The target is RuvC from Thermomicrobium roseum, a crossover junction endodeoxyribonuclease that cuts four-way DNA junctions during recombination. The site is a mostly helical surface where a greasy patch lies among charged side chains.

Target sequence: MRVLGVDPGMALLGYGVVEGGEPLRALSFGVVSTPAHLPVERRLVVLHDELAQLLEHWQPDVVALEQLFFARNVTTALAVGQARGIVLLLCGQRTIPVVEYTPAQVKQAVGGYGRARKREMQEMVRLLLRLPVLPQPDDAADALALAVCYFQYSRAAQLERFT

Starting binder sequence: MDELKEALEEEEDKEDVENIKFLIEKLKEGTFSKAFVLLAMKAFFEYIMERKGFKSVDELIEWLAERNLEEAIEVFKKLNQ

Predicted starting complex, target first:
């Protein structure tokens, strides 16, 4: 089972590819960036083409996303929505299942409670994936965390089916 | 070059000890789910065994004991029950 986690954004889109097993393995992670000087429709083409190459190369069985939250910044939410739209289009064209998690679901699976800090979640994910250094930038680390989130929920679902 | 190799191994050991202490701290704090912390601890203990060439659980336990990581030993033994 291979999962592509995506942290969508117009300027930077984080991605992380995790393969299932014991242990889980990070196969690849990084960011896709788009030139800020291009008009939006051209930036979307760049994003589309880069993501298509990632999907072709890694052949994920599932794409994991965090649900979009509109609470504070409409301009950012619109840009994230545009980037999310490209991801969803590519998955739909390729019949790749997409799983979306609420921020609460991500927190429950990998984020912790109360005083847990994002850096500490990133360190937990690093150790779980047996990476020598903390993934950079934060967008890539967040994308890896989303892929790990899939395996946490998938493991729980498997146990329920076979109990 | 043996002296350089030993120095690099000592630095790696210090980092491994810091990571183990971090995991033990998170297990005791309850700020992450216990299952998630234990999964990460299992993955990291196995990673140590692979990097150091340990062939048995006893070798890891001895390595931990030499570094006064008794709480980690207790967790590791429970993970292998």
């Amino acid at each position: 089972m291979r999962v592509l986690g995506v942290d969508p954004g117009m300027a930077l889109l984080g991605y992380g590819v995790v393969e299932g097993g014991e242990p889980l393995r990070a196969l690849s992670f990084g960011v896709v960036s788009t030139p800020a000087h291009l008009p939006v429709e051209r930036r979307l083409v760049v994003l589309h083409d880069e993501l298509a190459q990632l999907l072709e190369h890694w052949q994920p069985d599932v794409v994991a996303l965090e649900q979009l939250f509109f609470a504070r910044n409409v301009t950012t939410a619109l840009a994230v929505g545009q980037a999310r739209g490209i991801v969803l289009l590519l998955c739909g064209q390729r019949t790749i299942p997409v799983v979306e998690y609420t921020p609460a679901q991500v927190k429950q699976a990998v984020g912790g409670y109360g005083r847990a800090r994002k850096r500490e979640m990133q360190e937990m994910v690093r150790l779980l994936l047996r990476l020598p250094v903390l993934p950079q930038p934060d967008d890539a680390a967040d994308a890896l965390a989303l892929a790990v989130c899939y395996f946490q929920y998938s493991r729980a679902a498997q146990l329920e089916r076979f109990t | 070059m043996d002296e350089l190799k030993e120095a690099l191994e000592e630095e790696e050991d210090k980092e491994d000890v810091e990571n183990i202490k971090f995991l033990i701290e998170k297990l005791k704090e309850g700020t992450f789910s216990k299952a998630f912390v234990l999964l990460a601890m299992k993955a990291f203990f196995e990673y140590i065994m692979e990097r150091k060439g340990f062939k048995s659980v006893d070798e890891l336990i001895e390595w931990l004991a030499e570094r006064n990581l008794e709480e980690a030993i207790e967790v590791f033994k429970k993970l292998n029950q």

The binder, an 81-residue miniprotein, meets the site with two helices and the loop between them. Its first helix faces the target's Glu120, Glu123, Met124, Arg126 and Leu127, while its second runs past Val110 and Leu128 toward Arg130. All structures and changes in binding here come from computation, not experiment.

## Trial 1: Ser33

The first swap puts glutamine in place of Ser33, a binder loop residue that only grazes the target's Tyr113. Predicted binding is greatly reduced, and the variant has no reliable placement on the target. So faint a contact does not explain this, though the loop may need a small residue to keep its shape.

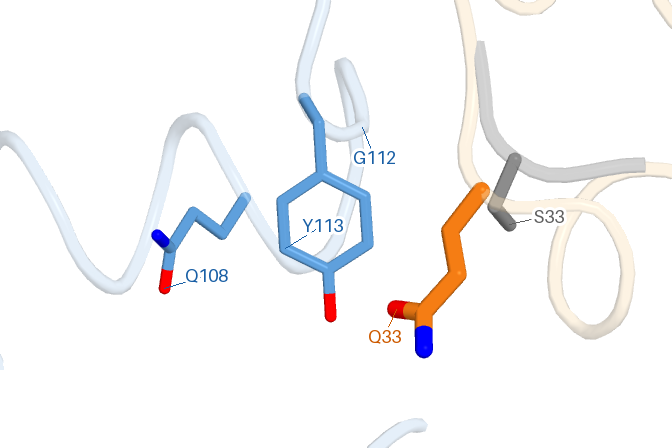
Glutamine in place of Ser33 near the target's Gln108, Gly112 and Tyr113, with the old side chain gray, the new one orange and target residues blue. Dashes in these pictures mark polar contacts in a single prediction; some don't hold up in repeat predictions, and the text doesn't count them.

## Trial 2: Lys26

In the binder's first helix, Lys26 lies against the target's Glu120 and forms a salt bridge with it. With phenylalanine in place of Lys26, predicted affinity is far lower. No dependable binding arrangement emerges, probably because a bulky, neutral ring cannot supply the positive charge that pairs with the glutamate.

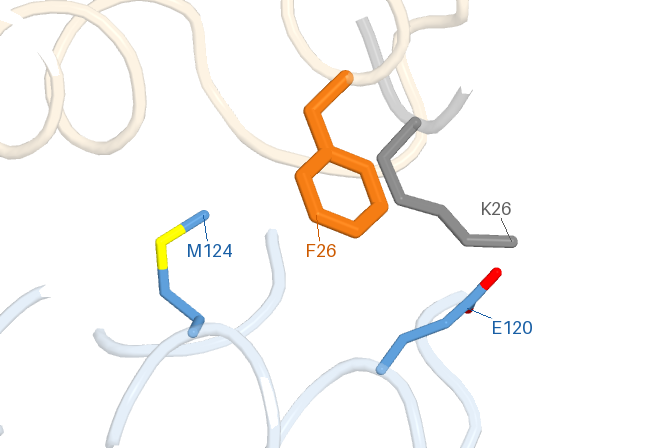
Phenylalanine in place of Lys26, with the target's Glu120 and Met124.

## Trial 3: Phe36

This trial uses leucine in place of Phe36, which reaches from the binder's second helix to the target's Val110 and Met124. Predicted binding is reduced. The leucine keeps both partners and adds Leu128, but the binder's Phe32 loses touch with Gly112, and its Val37 with Met124. The larger ring may fill this space better and support the neighboring contacts.

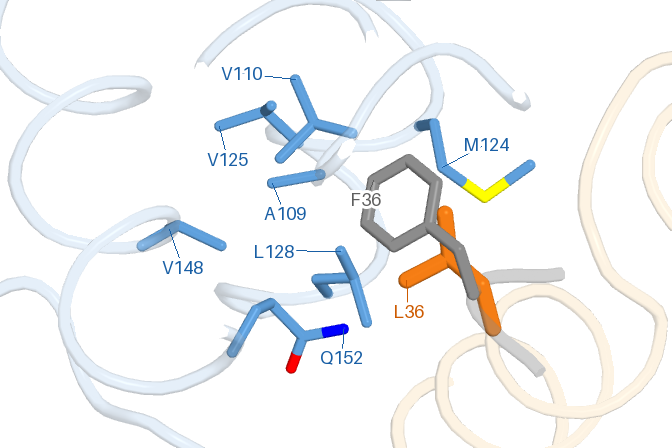
Leucine in place of Phe36, among target residues including Val110, Met124, Leu128 and Gln152.

## Trial 4: Tyr47

Further along the second helix, the binder's Tyr47 rests against the target's Arg130. Valine in place of Tyr47 gives lower predicted affinity. The valine still touches Arg130; elsewhere, the binder's Phe36 gains Leu128 and Gln152, while its Leu39 loses Leu128. An aromatic face is a good partner for arginine's flat, charged end, and valine likely makes a poorer one.

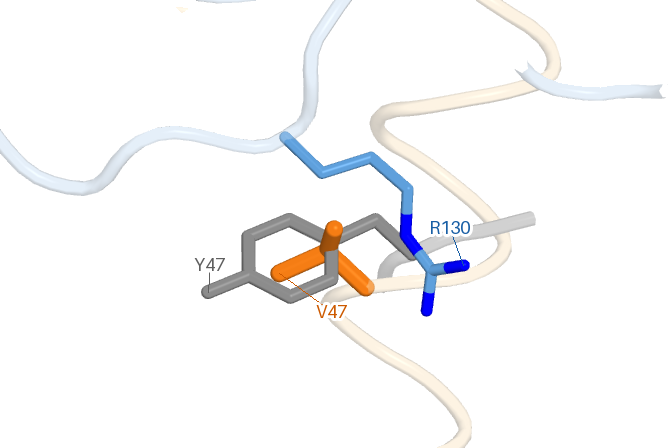
Valine in place of Tyr47, beside the target's Arg130.

## Trial 5: Leu23

Next comes glutamine in place of Leu23, a first-helix residue that sits on the target's Met124 and Leu127. Predicted binding is sharply reduced, and where the binder sits becomes uncertain. Both target side chains are greasy, so they probably suit leucine better than a polar group that needs hydrogen-bond partners.

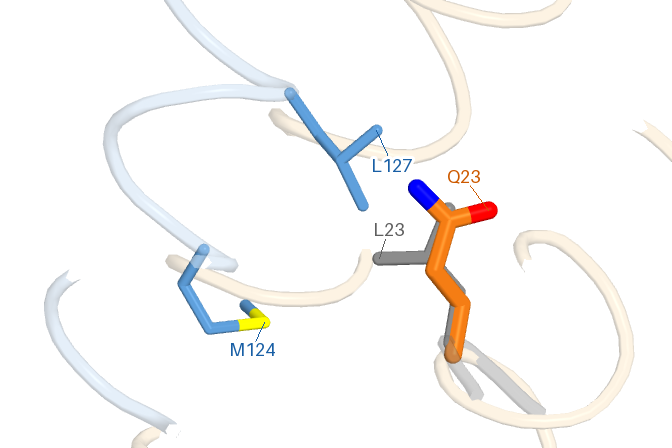
Glutamine in place of Leu23, with the variant laid onto the earlier design's pose beside the target's Met124 and Leu127.

## Trial 6: Phe32

From the binder's loop, Phe32 nestles among the target's Gly111, Gly112, Ala116, Glu120, Met121 and Met124. Tyrosine in place of Phe32 adds just a hydroxyl group. Predicted affinity is much lower, with no trustworthy model of the complex. The pocket may have neither room nor a polar partner for that extra oxygen.

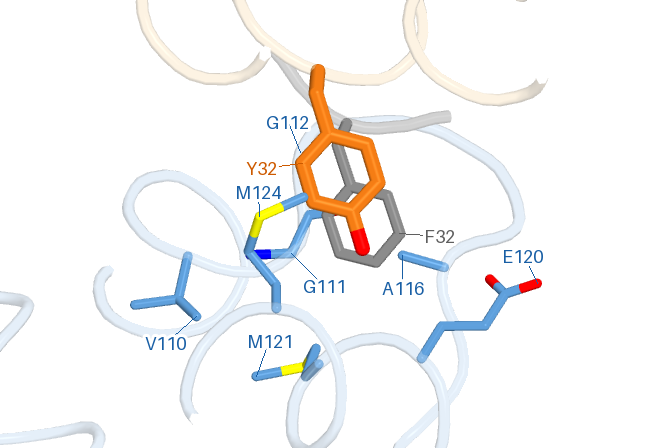
Tyrosine in place of Phe32, among target residues including Gly111, Ala116, Met121 and Met124.

## Trial 7: Asn19

The swap here is aspartate in place of Asn19, a first-helix residue that hydrogen-bonds to the target's Arg126 and touches Leu127. Predicted binding is improved, and this becomes the best design so far.

Asp19 keeps the Leu127 contact and forms a salt bridge with Arg126, while the binder's Phe36 gains Gln152. Aspartate has nearly the same shape as asparagine, so it can add charge with little disturbance. The attraction to Arg126 apparently outweighs any repulsion from the target's nearby Glu123. The following trials carry Asp19.

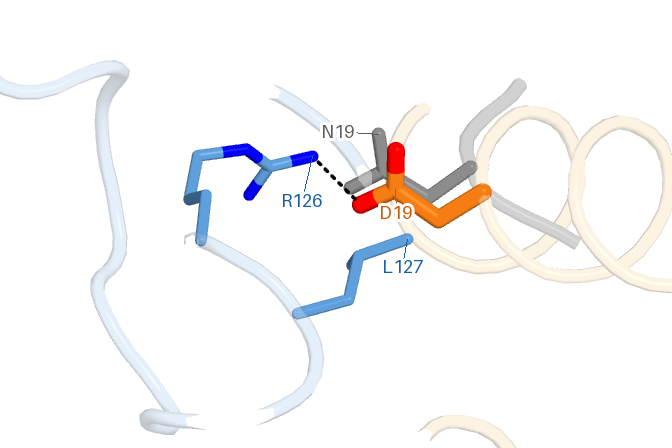
Aspartate in place of Asn19, with the target's Arg126 and Leu127.

## Trial 8: Ala43

The binder's Ala43 points its methyl group from the second helix at the target's Leu128. With leucine in place of Ala43, predicted affinity is far lower than for the best design so far. The variant cannot be placed with confidence. Although leucine matches the greasy surface, it probably needs more space than the helix leaves here.

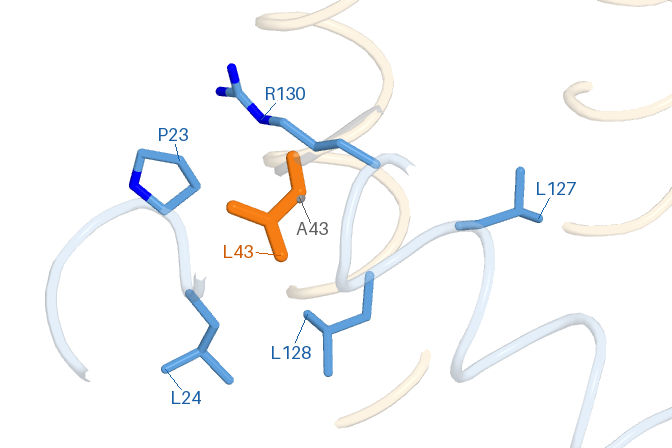
Leucine in place of Ala43, with the variant laid onto the earlier design's pose near the target's Pro23, Leu127, Leu128 and Arg130.

## Trial 9: Ser33

Glutamine in place of Ser33 is now tried alongside Asp19, in a binder whose serine makes no consistent contact with the target. Predicted binding is again greatly reduced, and the binder's position is unresolved. Lost contacts cannot account for this; loop shape or crowding by the longer side chain might.

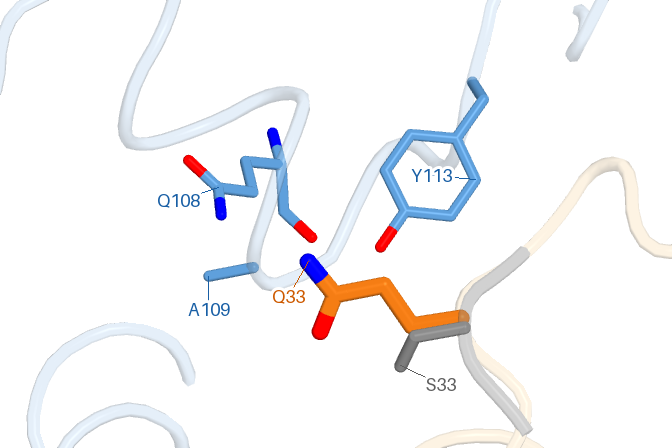
Glutamine in place of Ser33, with the variant laid onto the earlier design's pose near the target's Gln108, Ala109 and Tyr113.

## Trial 10: Ala40

This swap puts aspartate in place of Ala40, another second-helix alanine touching the target's Leu128. The result is much lower predicted affinity, without a reliable bound arrangement. At position 19 an aspartate has an arginine to pair with, but here it would face a leucine, and stripping water from an unpaired charge is likely costly.

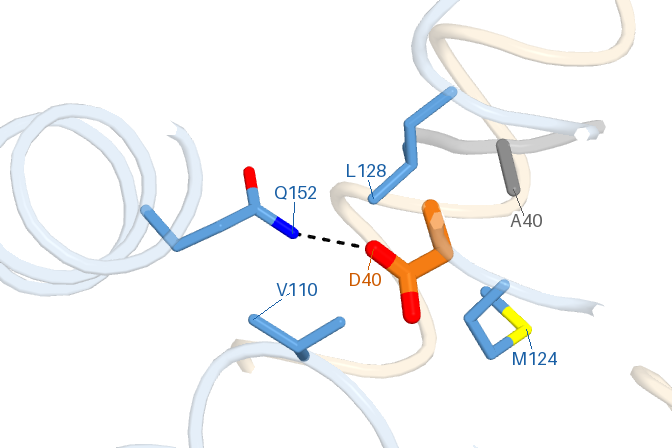
Aspartate in place of Ala40, with the target's Val110, Met124, Leu128 and Gln152.

## Trial 11: Lys26

In the best design so far, Lys26 touches the target's Met124 as well as forming its salt bridge with Glu120. Tryptophan in place of Lys26 leaves predicted binding severely reduced. As with phenylalanine, no convincing complex is found. Both rings remove the charge and add width, so either change could be responsible.

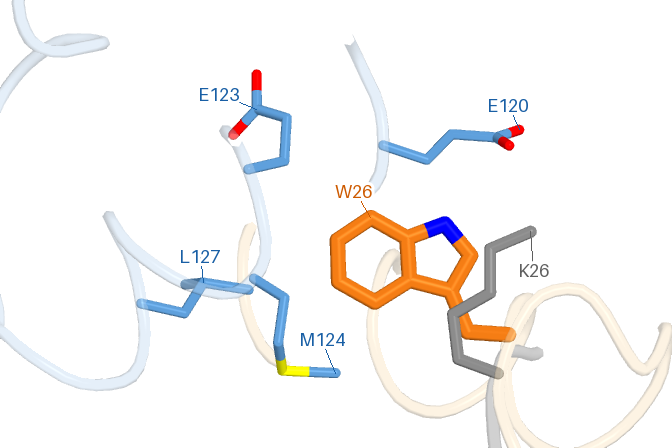
Tryptophan in place of Lys26, with the target's Glu120, Glu123, Met124 and Leu127.

## Trial 12: Leu39

The binder's Leu39 leans from the second helix onto the target's Leu128. With isoleucine in place of Leu39, predicted affinity is far lower. The new side chain only brushes Leu128. The two residues have the same atoms, but isoleucine branches closer to the backbone, which may spoil the fit and suit the helix less well.

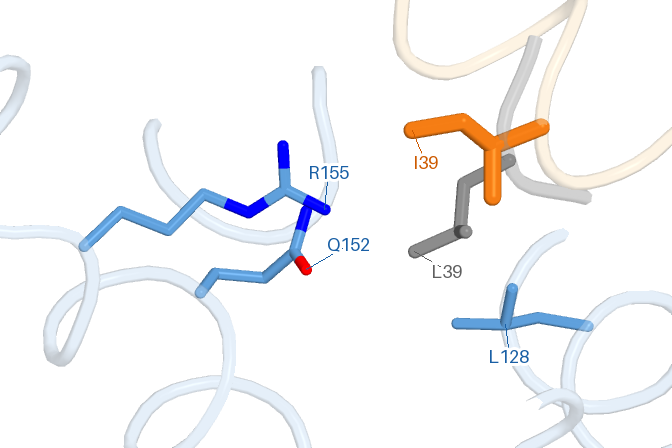
Isoleucine in place of Leu39, with the target's Leu128, Gln152 and Arg155.

## Trial 13: Glu50

This trial puts phenylalanine in place of Glu50, the second-helix residue that forms a salt bridge with the target's Arg130. Predicted binding is greatly reduced. The ring finds no lasting partner on the target, and a contact gained between the binder's Thr31 and the target's Ala116 does not compensate. Losing the charge pair is the likely cause.

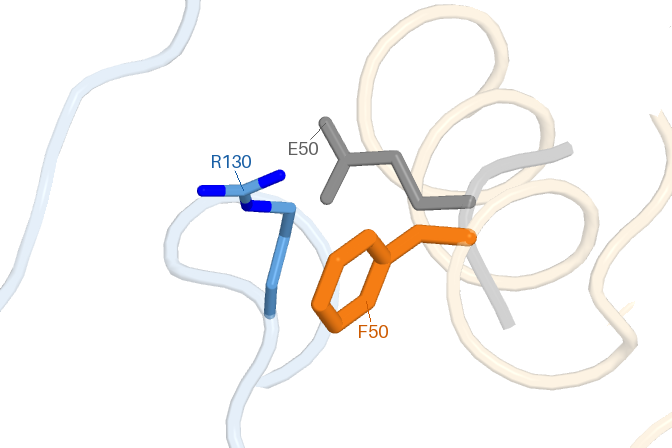
Phenylalanine in place of Glu50, near the target's Arg130.

## Trial 14: Ala35

The binder's Ala35, early in the second helix, has no regular contact with the target. With glutamate in place of Ala35, predicted affinity is higher. This is now the best design so far, and Glu35 is carried forward with Asp19.

The glutamate makes only glancing contact with the target's Arg155, too little to explain the gain. Longer-range attraction to that arginine may contribute, as may glutamate's tendency to stabilize the beginning of a helix.

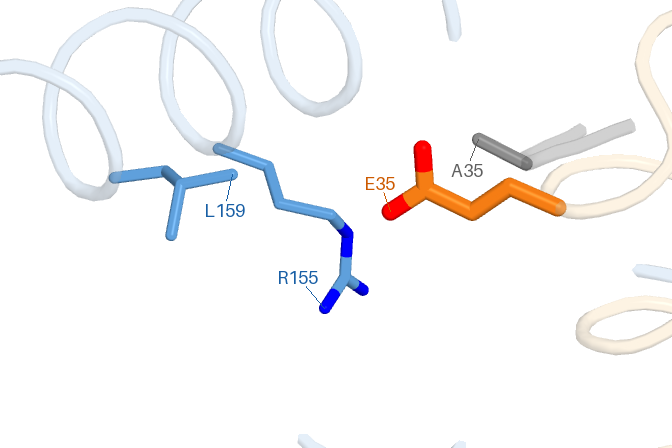
Glutamate in place of Ala35, with the target's Arg155 and Leu159.

## Trial 15: Tyr47

Here the binder takes arginine in place of Tyr47, whose ring lies against the target's Arg130. Predicted binding is reduced by a wide margin. The new side chain still touches Arg130, as valine does, so contact alone seems insufficient. Both swaps give up the aromatic face, and arginine also brings a like charge, which may explain its larger penalty.

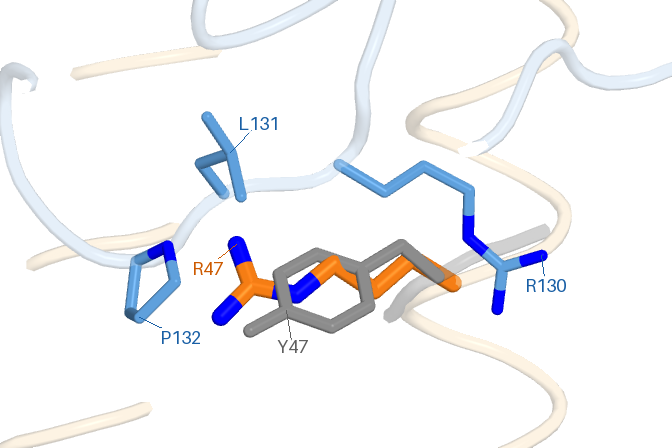
Arginine in place of Tyr47, with the target's Arg130, Leu131 and Pro132.

## Trial 16: Leu23

The binder's Leu23 still rests on the target's Met124 and Leu127. Tyrosine in place of Leu23 gives much lower predicted affinity. The binder is modelled in a different position, where Tyr23 lies against the target's Tyr113 and hydrogen-bonds to it and to the backbone of Gln108. Together with the glutamine result, this suggests that the original arrangement depends on a compact, nonpolar side chain here.

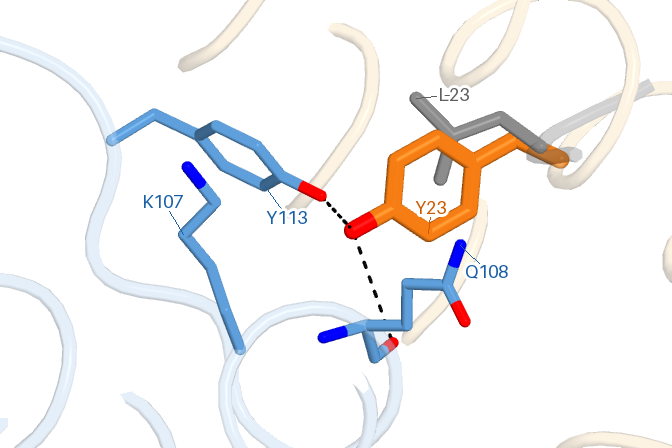
Tyrosine in place of Leu23, with the old binder laid onto the new pose near the target's Lys107, Gln108 and Tyr113.

## What the target wants

The best design overall has aspartate in place of Asn19 and glutamate in place of Ala35. Its predicted binding is greatly improved over the start, and its interface is modelled with confidence.

Final binder sequence: MDELKEALEEEEDKEDVEDIKFLIEKLKEGTFSKEFVLLAMKAFFEYIMERKGFKSVDELIEWLAERNLEEAIEVFKKLNQ

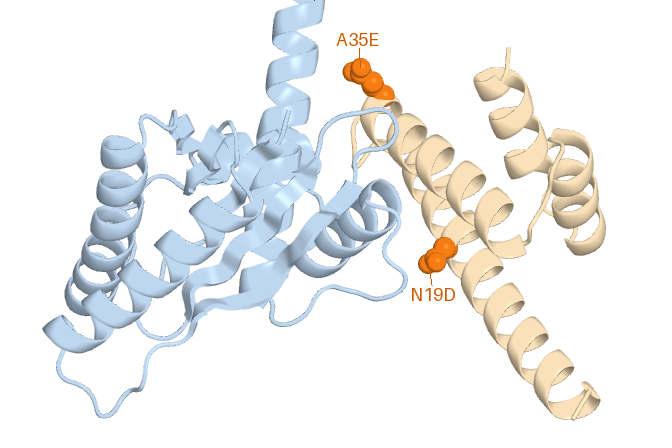
The whole final complex, with the target pale blue, the binder pale orange and the side chains that differ from the start as orange spheres.

The predictions favor a closely fitted, nonpolar center over the target's Val110, Met124, Leu127 and Leu128. On the binder, that means leucine at 23 and 39, phenylalanine at 32 and 36, and alanine at 40 and 43. The binder's Phe22, Val37 and Phe44 also cover this patch, though no trial tests them.

Around the center, the predictions favor opposite charges. The binder's Asp19 pairs with the target's Arg126, its Lys26 with Glu120, and its Glu50 with Arg130, which also appears to prefer an aromatic ring at binder position 47. The binder's Lys42 makes an untested salt bridge with the target's Glu22. Glutamate is favored at binder position 35 and serine at 33, for reasons the contacts leave open.

The changes to avoid, on these predictions, are polar or charged groups in the greasy center, extra bulk where the fit is close, rings that displace salt bridges, and positive charge facing the target's Arg130. Even swaps as modest as leucine to isoleucine or phenylalanine to tyrosine can greatly lower predicted affinity in the center, while the modelled gains come from acidic residues at the rim, near the target's arginines.